The starting design is a 67-residue minibinder that lays its opening loop along strands of the target and rests its first helix against the target's helices. The target is a MATH domain-containing protein from Fabaceae. All structures here are computer models, and every effect on binding is predicted from them, not measured.

Target sequence: MDNQKGTSISFETFTWKIENFSKQNTKKLQSKAFRIRGYKWRIRLYPIMKNVDHFSLYLMIADSLPPYGWNRNTYFKLALVNQLDVNKSVVKETQQKFNGGYRSWGSSFVNLSDFYDSKQGYLVNDTCIIEAHVCVSDLSTLEVEANNLNKITPTKDSKLGDQAASNSESTQQEDDKETETEISDESETLSSSTCGSSQTEGEVQSSDLTLKDLLDLASLGKEEAAFVPLLEEACIWHPSLIRSQRKSSRWFKLWAFTSLGQVLHLLKTSKVKDMNEDACNRLRGLWEELVKHSGFQLSWLEPYVQSALGMEAHLDKTGEVNKLKDSVVALEIKMKKLRGELEAAEAEFEVARRALTEARKGFIEMDLSADLGYAMF

Starting design: FFPFPEADNDEEEDRNRELFMEALKIFKRFFRRRTGRDADDEEITRVFFPGAFDEDADGDFFLPFLQ

Here is the predicted structure of the unmutated complex.
Amino acid sequence: MDNQKGTSISFETFTWKIENFSKQNTKKLQSKAFRIRGYKWRIRLYPIMKNVDHFSLYLMIADSLPPYGWNRNTYFKLALVNQLDVNKSVVKETQQKFNGGYRSWGSSFVNLSDFYDSKQGYLVNDTCIIEAHVCVSDLSTLEVEANNLNKITPTKDSKLGDQAASNSESTQQEDDKETETEISDESETLSSSTCGSSQTEGEVQSSDLTLKDLLDLASLGKEEAAFVPLLEEACIWHPSLIRSQRKSSRWFKLWAFTSLGQVLHLLKTSKVKDMNEDACNRLRGLWEELVKHSGFQLSWLEPYVQSALGMEAHLDKTGEVNKLKDSVVALEIKMKKLRGELEAAEAEFEVARRALTEARKGFIEMDLSADLGYAMF
Amino acid sequence: FFPFPEADNDEEEDRNRELFMEALKIFKRFFRRRTGRDADDEEITRVFFPGAFDEDADGDFFLPFLQ
Repeated sequence: MDNQKGTSISFETFTWKIENFSKQNTKKLQSKAFRIRGYKWRIRLYPIMKNVDHFSLYLMIADSLPPYGWNRNTYFKLALVNQLDVNKSVVKETQQKFNGGYRSWGSSFVNLSDFYDSKQGYLVNDTCIIEAHVCVSDLSTLEVEANNLNKITPTKDSKLGDQAASNSESTQQEDDKETETEISDESETLSSSTCGSSQTEGEVQSSDLTLKDLLDLASLGKEEAAFVPLLEEACIWHPSLIRSQRKSSRWFKLWAFTSLGQVLHLLKTSKVKDMNEDACNRLRGLWEELVKHSGFQLSWLEPYVQSALGMEAHLDKTGEVNKLKDSVVALEIKMKKLRGELEAAEAEFEVARRALTEARKGFIEMDLSADLGYAMF
Repeated sequence: FFPFPEADNDEEEDRNRELFMEALKIFKRFFRRRTGRDADDEEITRVFFPGAFDEDADGDFFLPFLQ
């Protein structure tokens, strides 16, 4: 059933006009708090983010509320107004549950290059206009309709649930359903034997967990099967790998362990000659992502990764050494040739010198310009 | 739409946001490589913000490296 068909939704609007935008703190900007139907809100803007090239807006709770025990299901729109053509305004609409853990919700709106392009219409005369449209209708009505579609346990509303299936609904059906759902959802841990017992949860089972309890082997690709023995060995020697991933999502576990497996497999199977620039770049990238985001304690592995990354310099040095060896050999050959030419020239010189000596034997050189010596006197 | 990874001070919030955006980029690439499609916002939220869809749960911001 369409929840909106029987309910009138009325948005109240707050407009945030940011003048002299270029002179503002470009890292983060906040609006003043504004009130819609007695609730206080704030808009936060991230015009520039490291490694992110999108303009982002968030709607925030501005009321002083405790860290627990409340929620506020809110239907809202955030708009980056196009001042040259209102039809090109970027408007994003959502319904989100604000609570103590998630007090703000937001999205990316435009590329920064488009935002700062004066021809696009979002920043005109150094002025940016942002709107928040927040629903003022009864949010409980929307939540109740969603709950009616779900199998809501009577324990949430004792008035109706208790009457219809008092004790049996609040204890039997929910327990059975949740137990089966828990077993299905918790199948990652393979704890099928725990369906009758509520005791075996907790730290003891955690200390007995293995890789197969955390990692869904059916999700592995063909090439990733080779990672499993390496990962199992690593988890035996470094139980912190298992502990760090106990609470992570199925998708996060899959990423973390397959990424680690890829590093281990590369280190196991690569040879020095394989660690060229491309291989080192791939390993470096994968390693940096793991260290920064996986949550694994990887200090035990780092020396091996750094050693492998260092092999590119070794390959370069080996090539340099070989070139120098070739140069030495070439020069040795050249020197031998020149020495032979020198020896031949020396032999020619000695032949000529001896021929001159022989030609001079018994011969006294005379000045050809000398007078013949006729005199009287 | 995603929640903002709030913290006790502005410096920590900036760090958490940077880390989330970097991790999101990694996850999107990983998910696309494995499935051939893009993850939707609900799938992403379930990975990084467990409990965001629970009616009365306190939502913990969850980046696994915030151990």

In the opening loop, binder Phe2 and Phe4 form backbone hydrogen bonds with target Gly106 and Ser104. Binder Phe27, Phe30 and Phe31 gather around target Trp251, while binder Glu22, Arg29 and Arg34 form salt bridges with target Lys292, Glu289 and Glu224, respectively. This design is the current lead, and all changes are to the binder.

Problem: What follows from changing phenylalanine 2 to lysine, arginine 34 to asparagine and alanine 57 to leucine?

Solution: A large predicted loss. The mutant cannot be placed reliably, so only the old contacts offer clues. Asparagine is neutral and probably too short to replace binder Arg34's bonds to target Glu224 and Ser219, though the other changes may contribute.

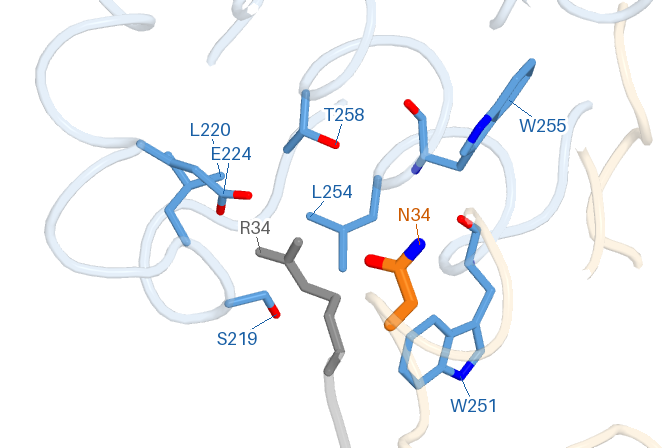
Arginine 34 to asparagine, laid onto the earlier pose near target Ser219, Glu224 and Trp251, with the old side chain gray, the new orange and target residues blue. Only one of the repeated predictions is pictured each time, with dashes for its possible hydrogen bonds; the description keeps to bonds found in a majority of the models.

Problem: How does a mutant fare with phenylalanine 1 to tyrosine, phenylalanine 4 to glutamate and glutamate 55 to lysine?

Solution: It takes a predicted loss. Binder Glu4 gains a salt bridge to target Arg44, but position 55 gives up its hydrogen bond to target Asn147, and the pose shifts. New polar bonds may not repay removing a ring from beside target Tyr46 and Tyr58.

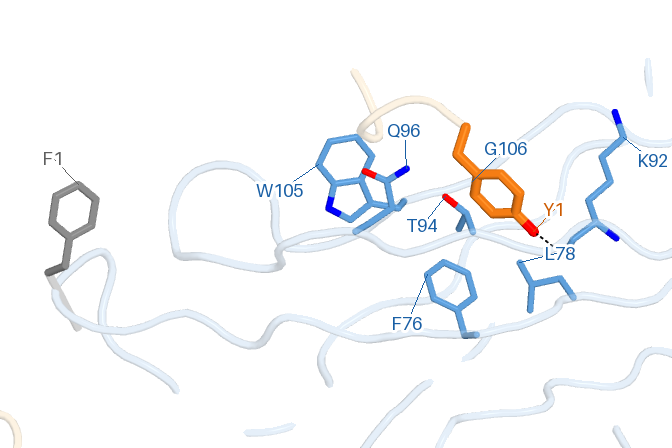
Phenylalanine 1 to tyrosine in the new pose, near target Phe76, Lys92 and Trp105.

Problem: What about alanine 57 to glutamate with proline 64 to glycine?

Solution: The prediction is a loss. Binder Pro64 rests against target Phe252, whereas Gly64 bonds to the backbone of target Ser104 and Gly106 in a different pose. Glycine's flexibility may let the loop rearrange.

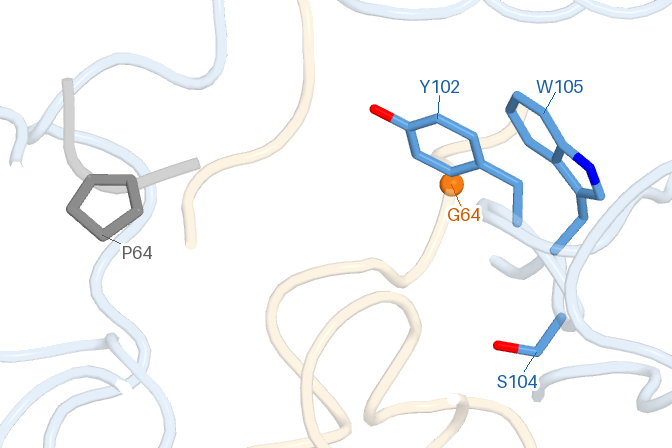
Proline 64 to glycine in the new pose, near target Tyr102, Ser104 and Trp105.

Problem: What do phenylalanine 30 to leucine and proline 64 to aspartate do?

Solution: They bring a large predicted loss, with no dependable pose. Binder Phe30 normally meets target Trp251, Leu254 and Trp255. A smaller side chain there, plus a charge near target Phe252, plausibly suits this hydrophobic patch poorly.

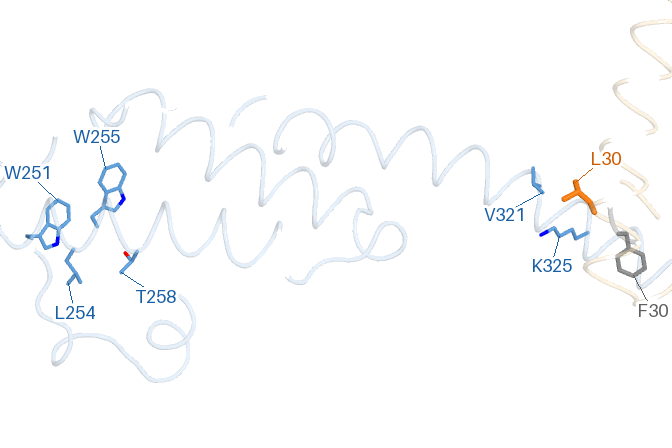
Phenylalanine 30 to leucine beside target Trp251, Leu254 and Trp255.

Problem: What is the effect of glutamate 6 to aspartate and aspartate 58 to serine?

Solution: The predicted result is about level, and the current lead stays. Position 6 lets go of target Arg103 and Ser104, and binder Phe1 loses some packing. New links, including binder Glu13 to target Lys28, may compensate.

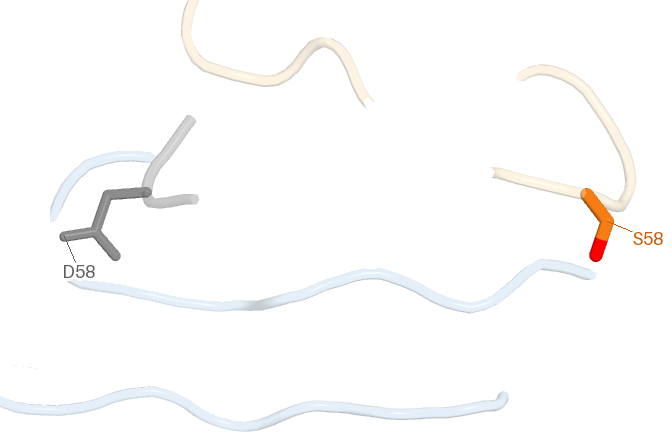
Aspartate 58 to serine in the new pose, with no target residue close enough to draw.

Problem: How do phenylalanine 4 to proline and aspartate 58 to asparagine compare with the current lead?

Solution: A loss is predicted. Proline lacks a backbone NH, and position 4 loses both its backbone bond to target Ser104 and its contact with target Tyr46. Position 58 has no lasting contact before or after, making proline the likelier cause.

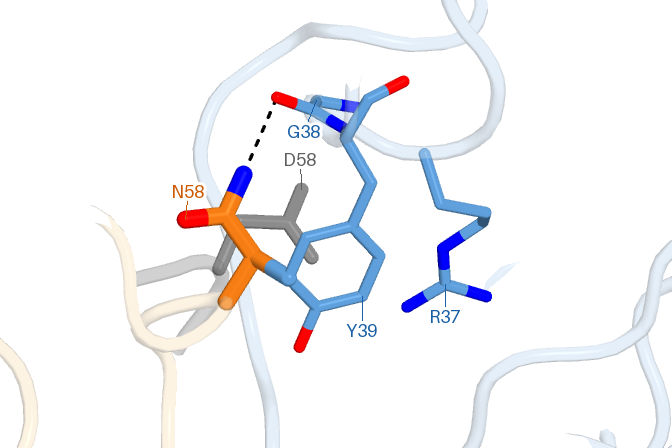
Aspartate 58 to asparagine in the new pose, near target Arg37, Gly38 and Tyr39.

Problem: What happens with alanine 23 to arginine, phenylalanine 27 to proline and phenylalanine 30 to leucine?

Solution: The predicted loss is large, and no trustworthy pose emerges. The original residues lie in the first helix, covering target His293 and the patch around target Trp251. Proline probably disrupts that helix, although its effect is not isolated.

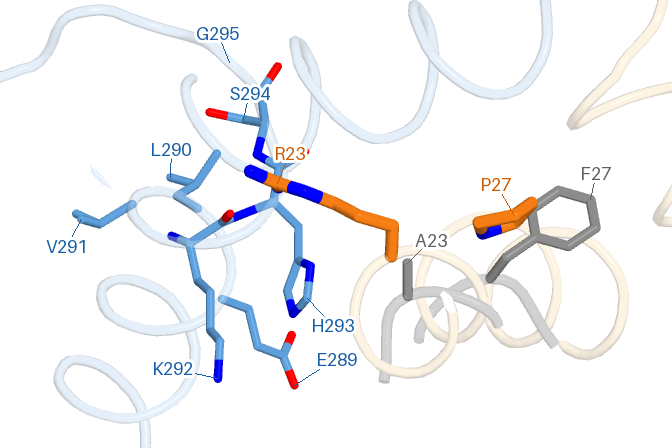
Alanine 23 to arginine and phenylalanine 27 to proline, laid onto the earlier pose near target Glu289, Lys292 and His293.

Problem: What comes of phenylalanine 2 to tyrosine, alanine 23 to methionine and valine 47 to leucine?

Solution: A predicted gain, and this mutant becomes the current lead. Binder Tyr2 keeps its backbone bond and adds packing and a hydrogen bond with target Tyr58. The longer binder Met23 reaches target Phe252, while binder Leu47, in the second helix, stays against target Trp251 and bonds through its backbone to target Ser249. Any of these could contribute.

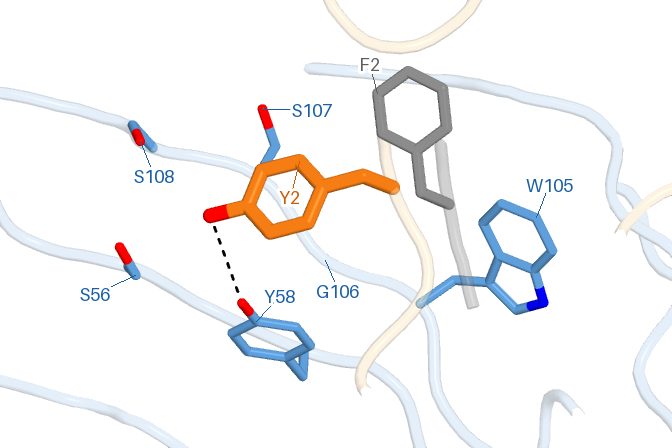
Phenylalanine 2 to tyrosine beside target Tyr58, Gly106 and Ser107.

Problem: What results from proline 3 to phenylalanine, glycine 51 to tryptophan and glycine 59 to asparagine?

Solution: Predicted binding is essentially unchanged, so none is kept. Binder Phe3 takes up contacts with target Phe76, Thr94 and Gly106 as binder Phe1 loses them, apparently trading one ring for another. Binder Trp51 finds no steady partner.

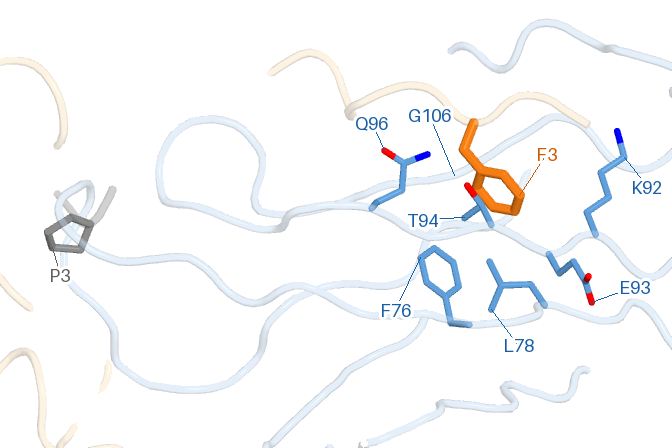
Proline 3 to phenylalanine in the new pose, near target Phe76, Lys92 and Thr94.

Problem: How about leucine 19 to threonine, glutamate 22 to leucine and phenylalanine 48 to tyrosine?

Solution: This mutant shows a large predicted loss. Leucine cannot reproduce binder Glu22's salt bridge to target Lys292 or its hydrogen bond to target His293, and binder Thr19 only grazes that histidine. Position 48 keeps its contacts despite a different pose, which points toward the first-helix changes.

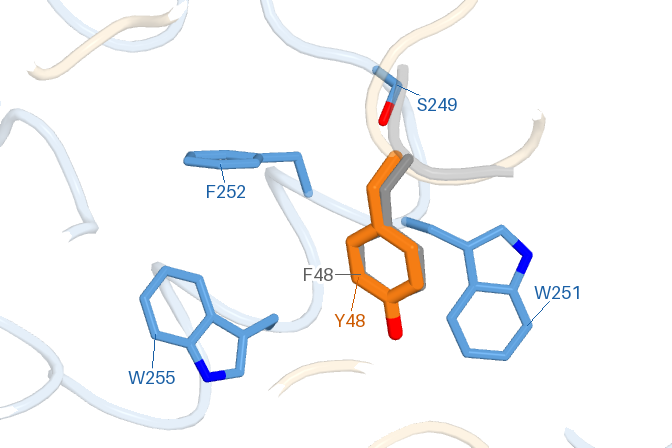
Phenylalanine 48 to tyrosine in the new pose, near target Ser249, Trp251 and Phe252.

Problem: What do phenylalanine 4 to valine and glutamate 18 to lysine yield?

Solution: A predicted tie, leaving the current lead in place. Binder Val4 still touches target Tyr58 but loses the backbone bond to target Ser104, so that bond seems dispensable here. Binder Glu18 has little contact to lose.

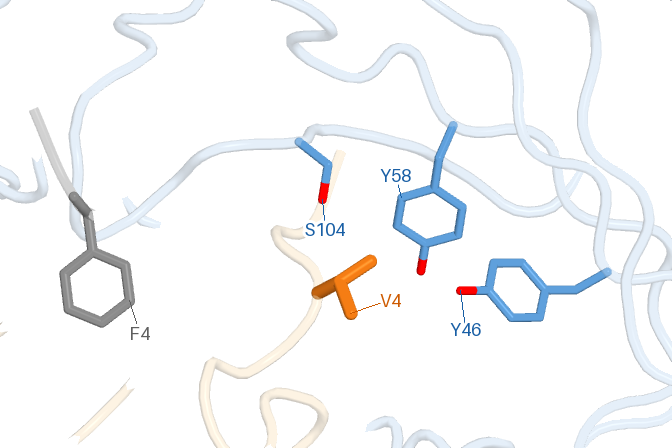
Phenylalanine 4 to valine in the new pose, near target Tyr46, Tyr58 and Ser104.

Problem: What follows from arginine 17 to phenylalanine and aspartate 58 to asparagine?

Solution: The pair gives a predicted gain and joins the current lead. Binder Phe17 retains contact with target Tyr46 and Met49 and adds target Tyr58, surroundings that should suit an aromatic ring. Binder Asn58 bonds through its backbone to target Tyr102. It made no steady contact when paired with proline 4, so its role may depend on context, and neither change earns sole credit.

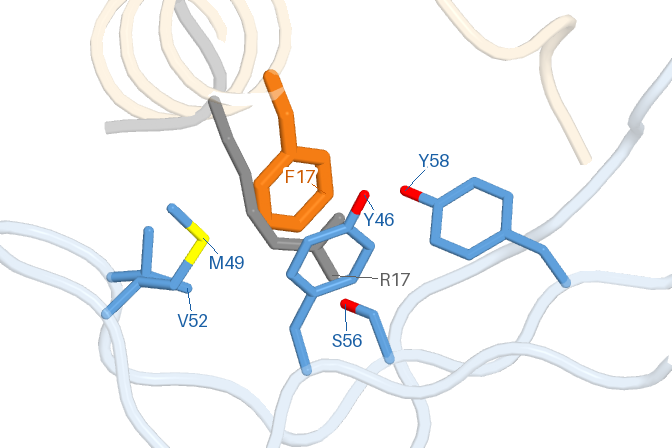
Arginine 17 to phenylalanine beside target Tyr46, Met49 and Tyr58.

Problem: What happens with phenylalanine 4 to glutamate, glutamate 22 to glutamine and glycine 59 to leucine?

Solution: The outcome is a predicted loss. Binder Glu4 again pairs with target Arg44, but neutral Gln22 on the binder forfeits the salt bridge to target Lys292. Binder Leu59 meets target Ser64 and Leu65 in a different pose, so the cause is hard to assign.

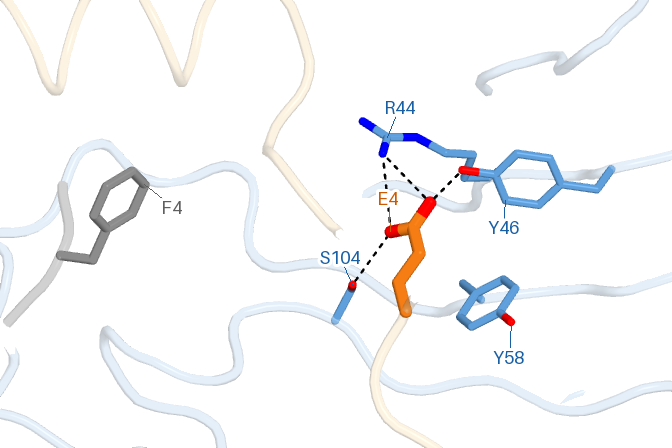
Phenylalanine 4 to glutamate in the new pose, near target Arg44, Tyr46 and Tyr58.

Problem: How does leucine 19 to glycine fare alongside leucine 47 to tyrosine?

Solution: Together they produce a predicted loss. Binder Tyr47 adds contact with target Phe252, but position 19 leaves target Lys292, and glycine may loosen the helix. As the pose shifts, binder Tyr2 also parts from target Tyr58.

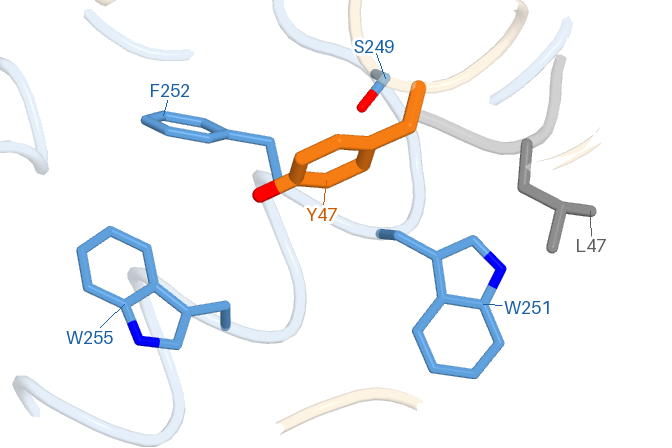
Leucine 47 to tyrosine in the new pose, near target Ser249, Trp251 and Phe252.

The best design carries Tyr2, Phe17, Met23, Leu47 and Asn58, for a large predicted gain over the start and a confidently modelled interface.

Final design: FYPFPEADNDEEEDRNFELFMEMLKIFKRFFRRRTGRDADDEEITRLFFPGAFDEDANGDFFLPFLQ

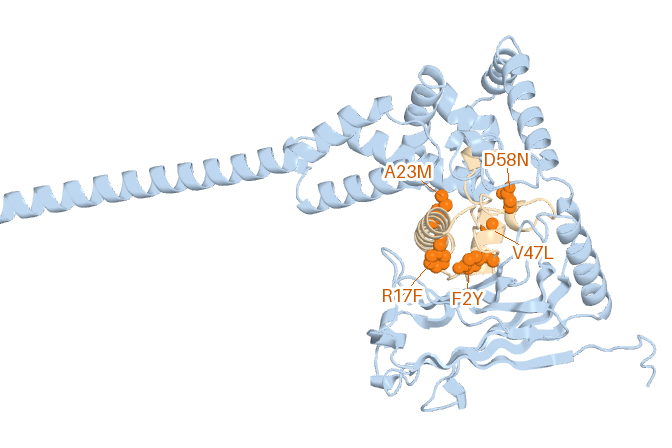
The final complex, with the target pale blue, the binder pale orange and side chains that differ from the start as orange spheres.

The predictions favor an aromatic opening loop: binder Phe1 against target Phe76, and binder Tyr2 bonded to target Tyr58 and Gly106. Near target Tyr46 and Tyr58, they favor phenylalanine at binder position 17 and a hydrophobic residue at 4, either phenylalanine or valine.

Against the target's helices, they favor hydrophobic side chains at binder positions 19, 23, 27, 30, 47 and 48, covering target Trp251, Phe252, Trp255, Lys292 and His293. Binder Glu22 and Arg34 supply matching charges for target Lys292 and Glu224.

They disfavor mutants that put proline or glycine in the first helix, place glutamate or proline at binder position 4, shrink binder Phe30, replace binder Pro64, or neutralize binder Glu22 or Arg34. Because every mutant combines changes, these preferences for individual positions remain inferences.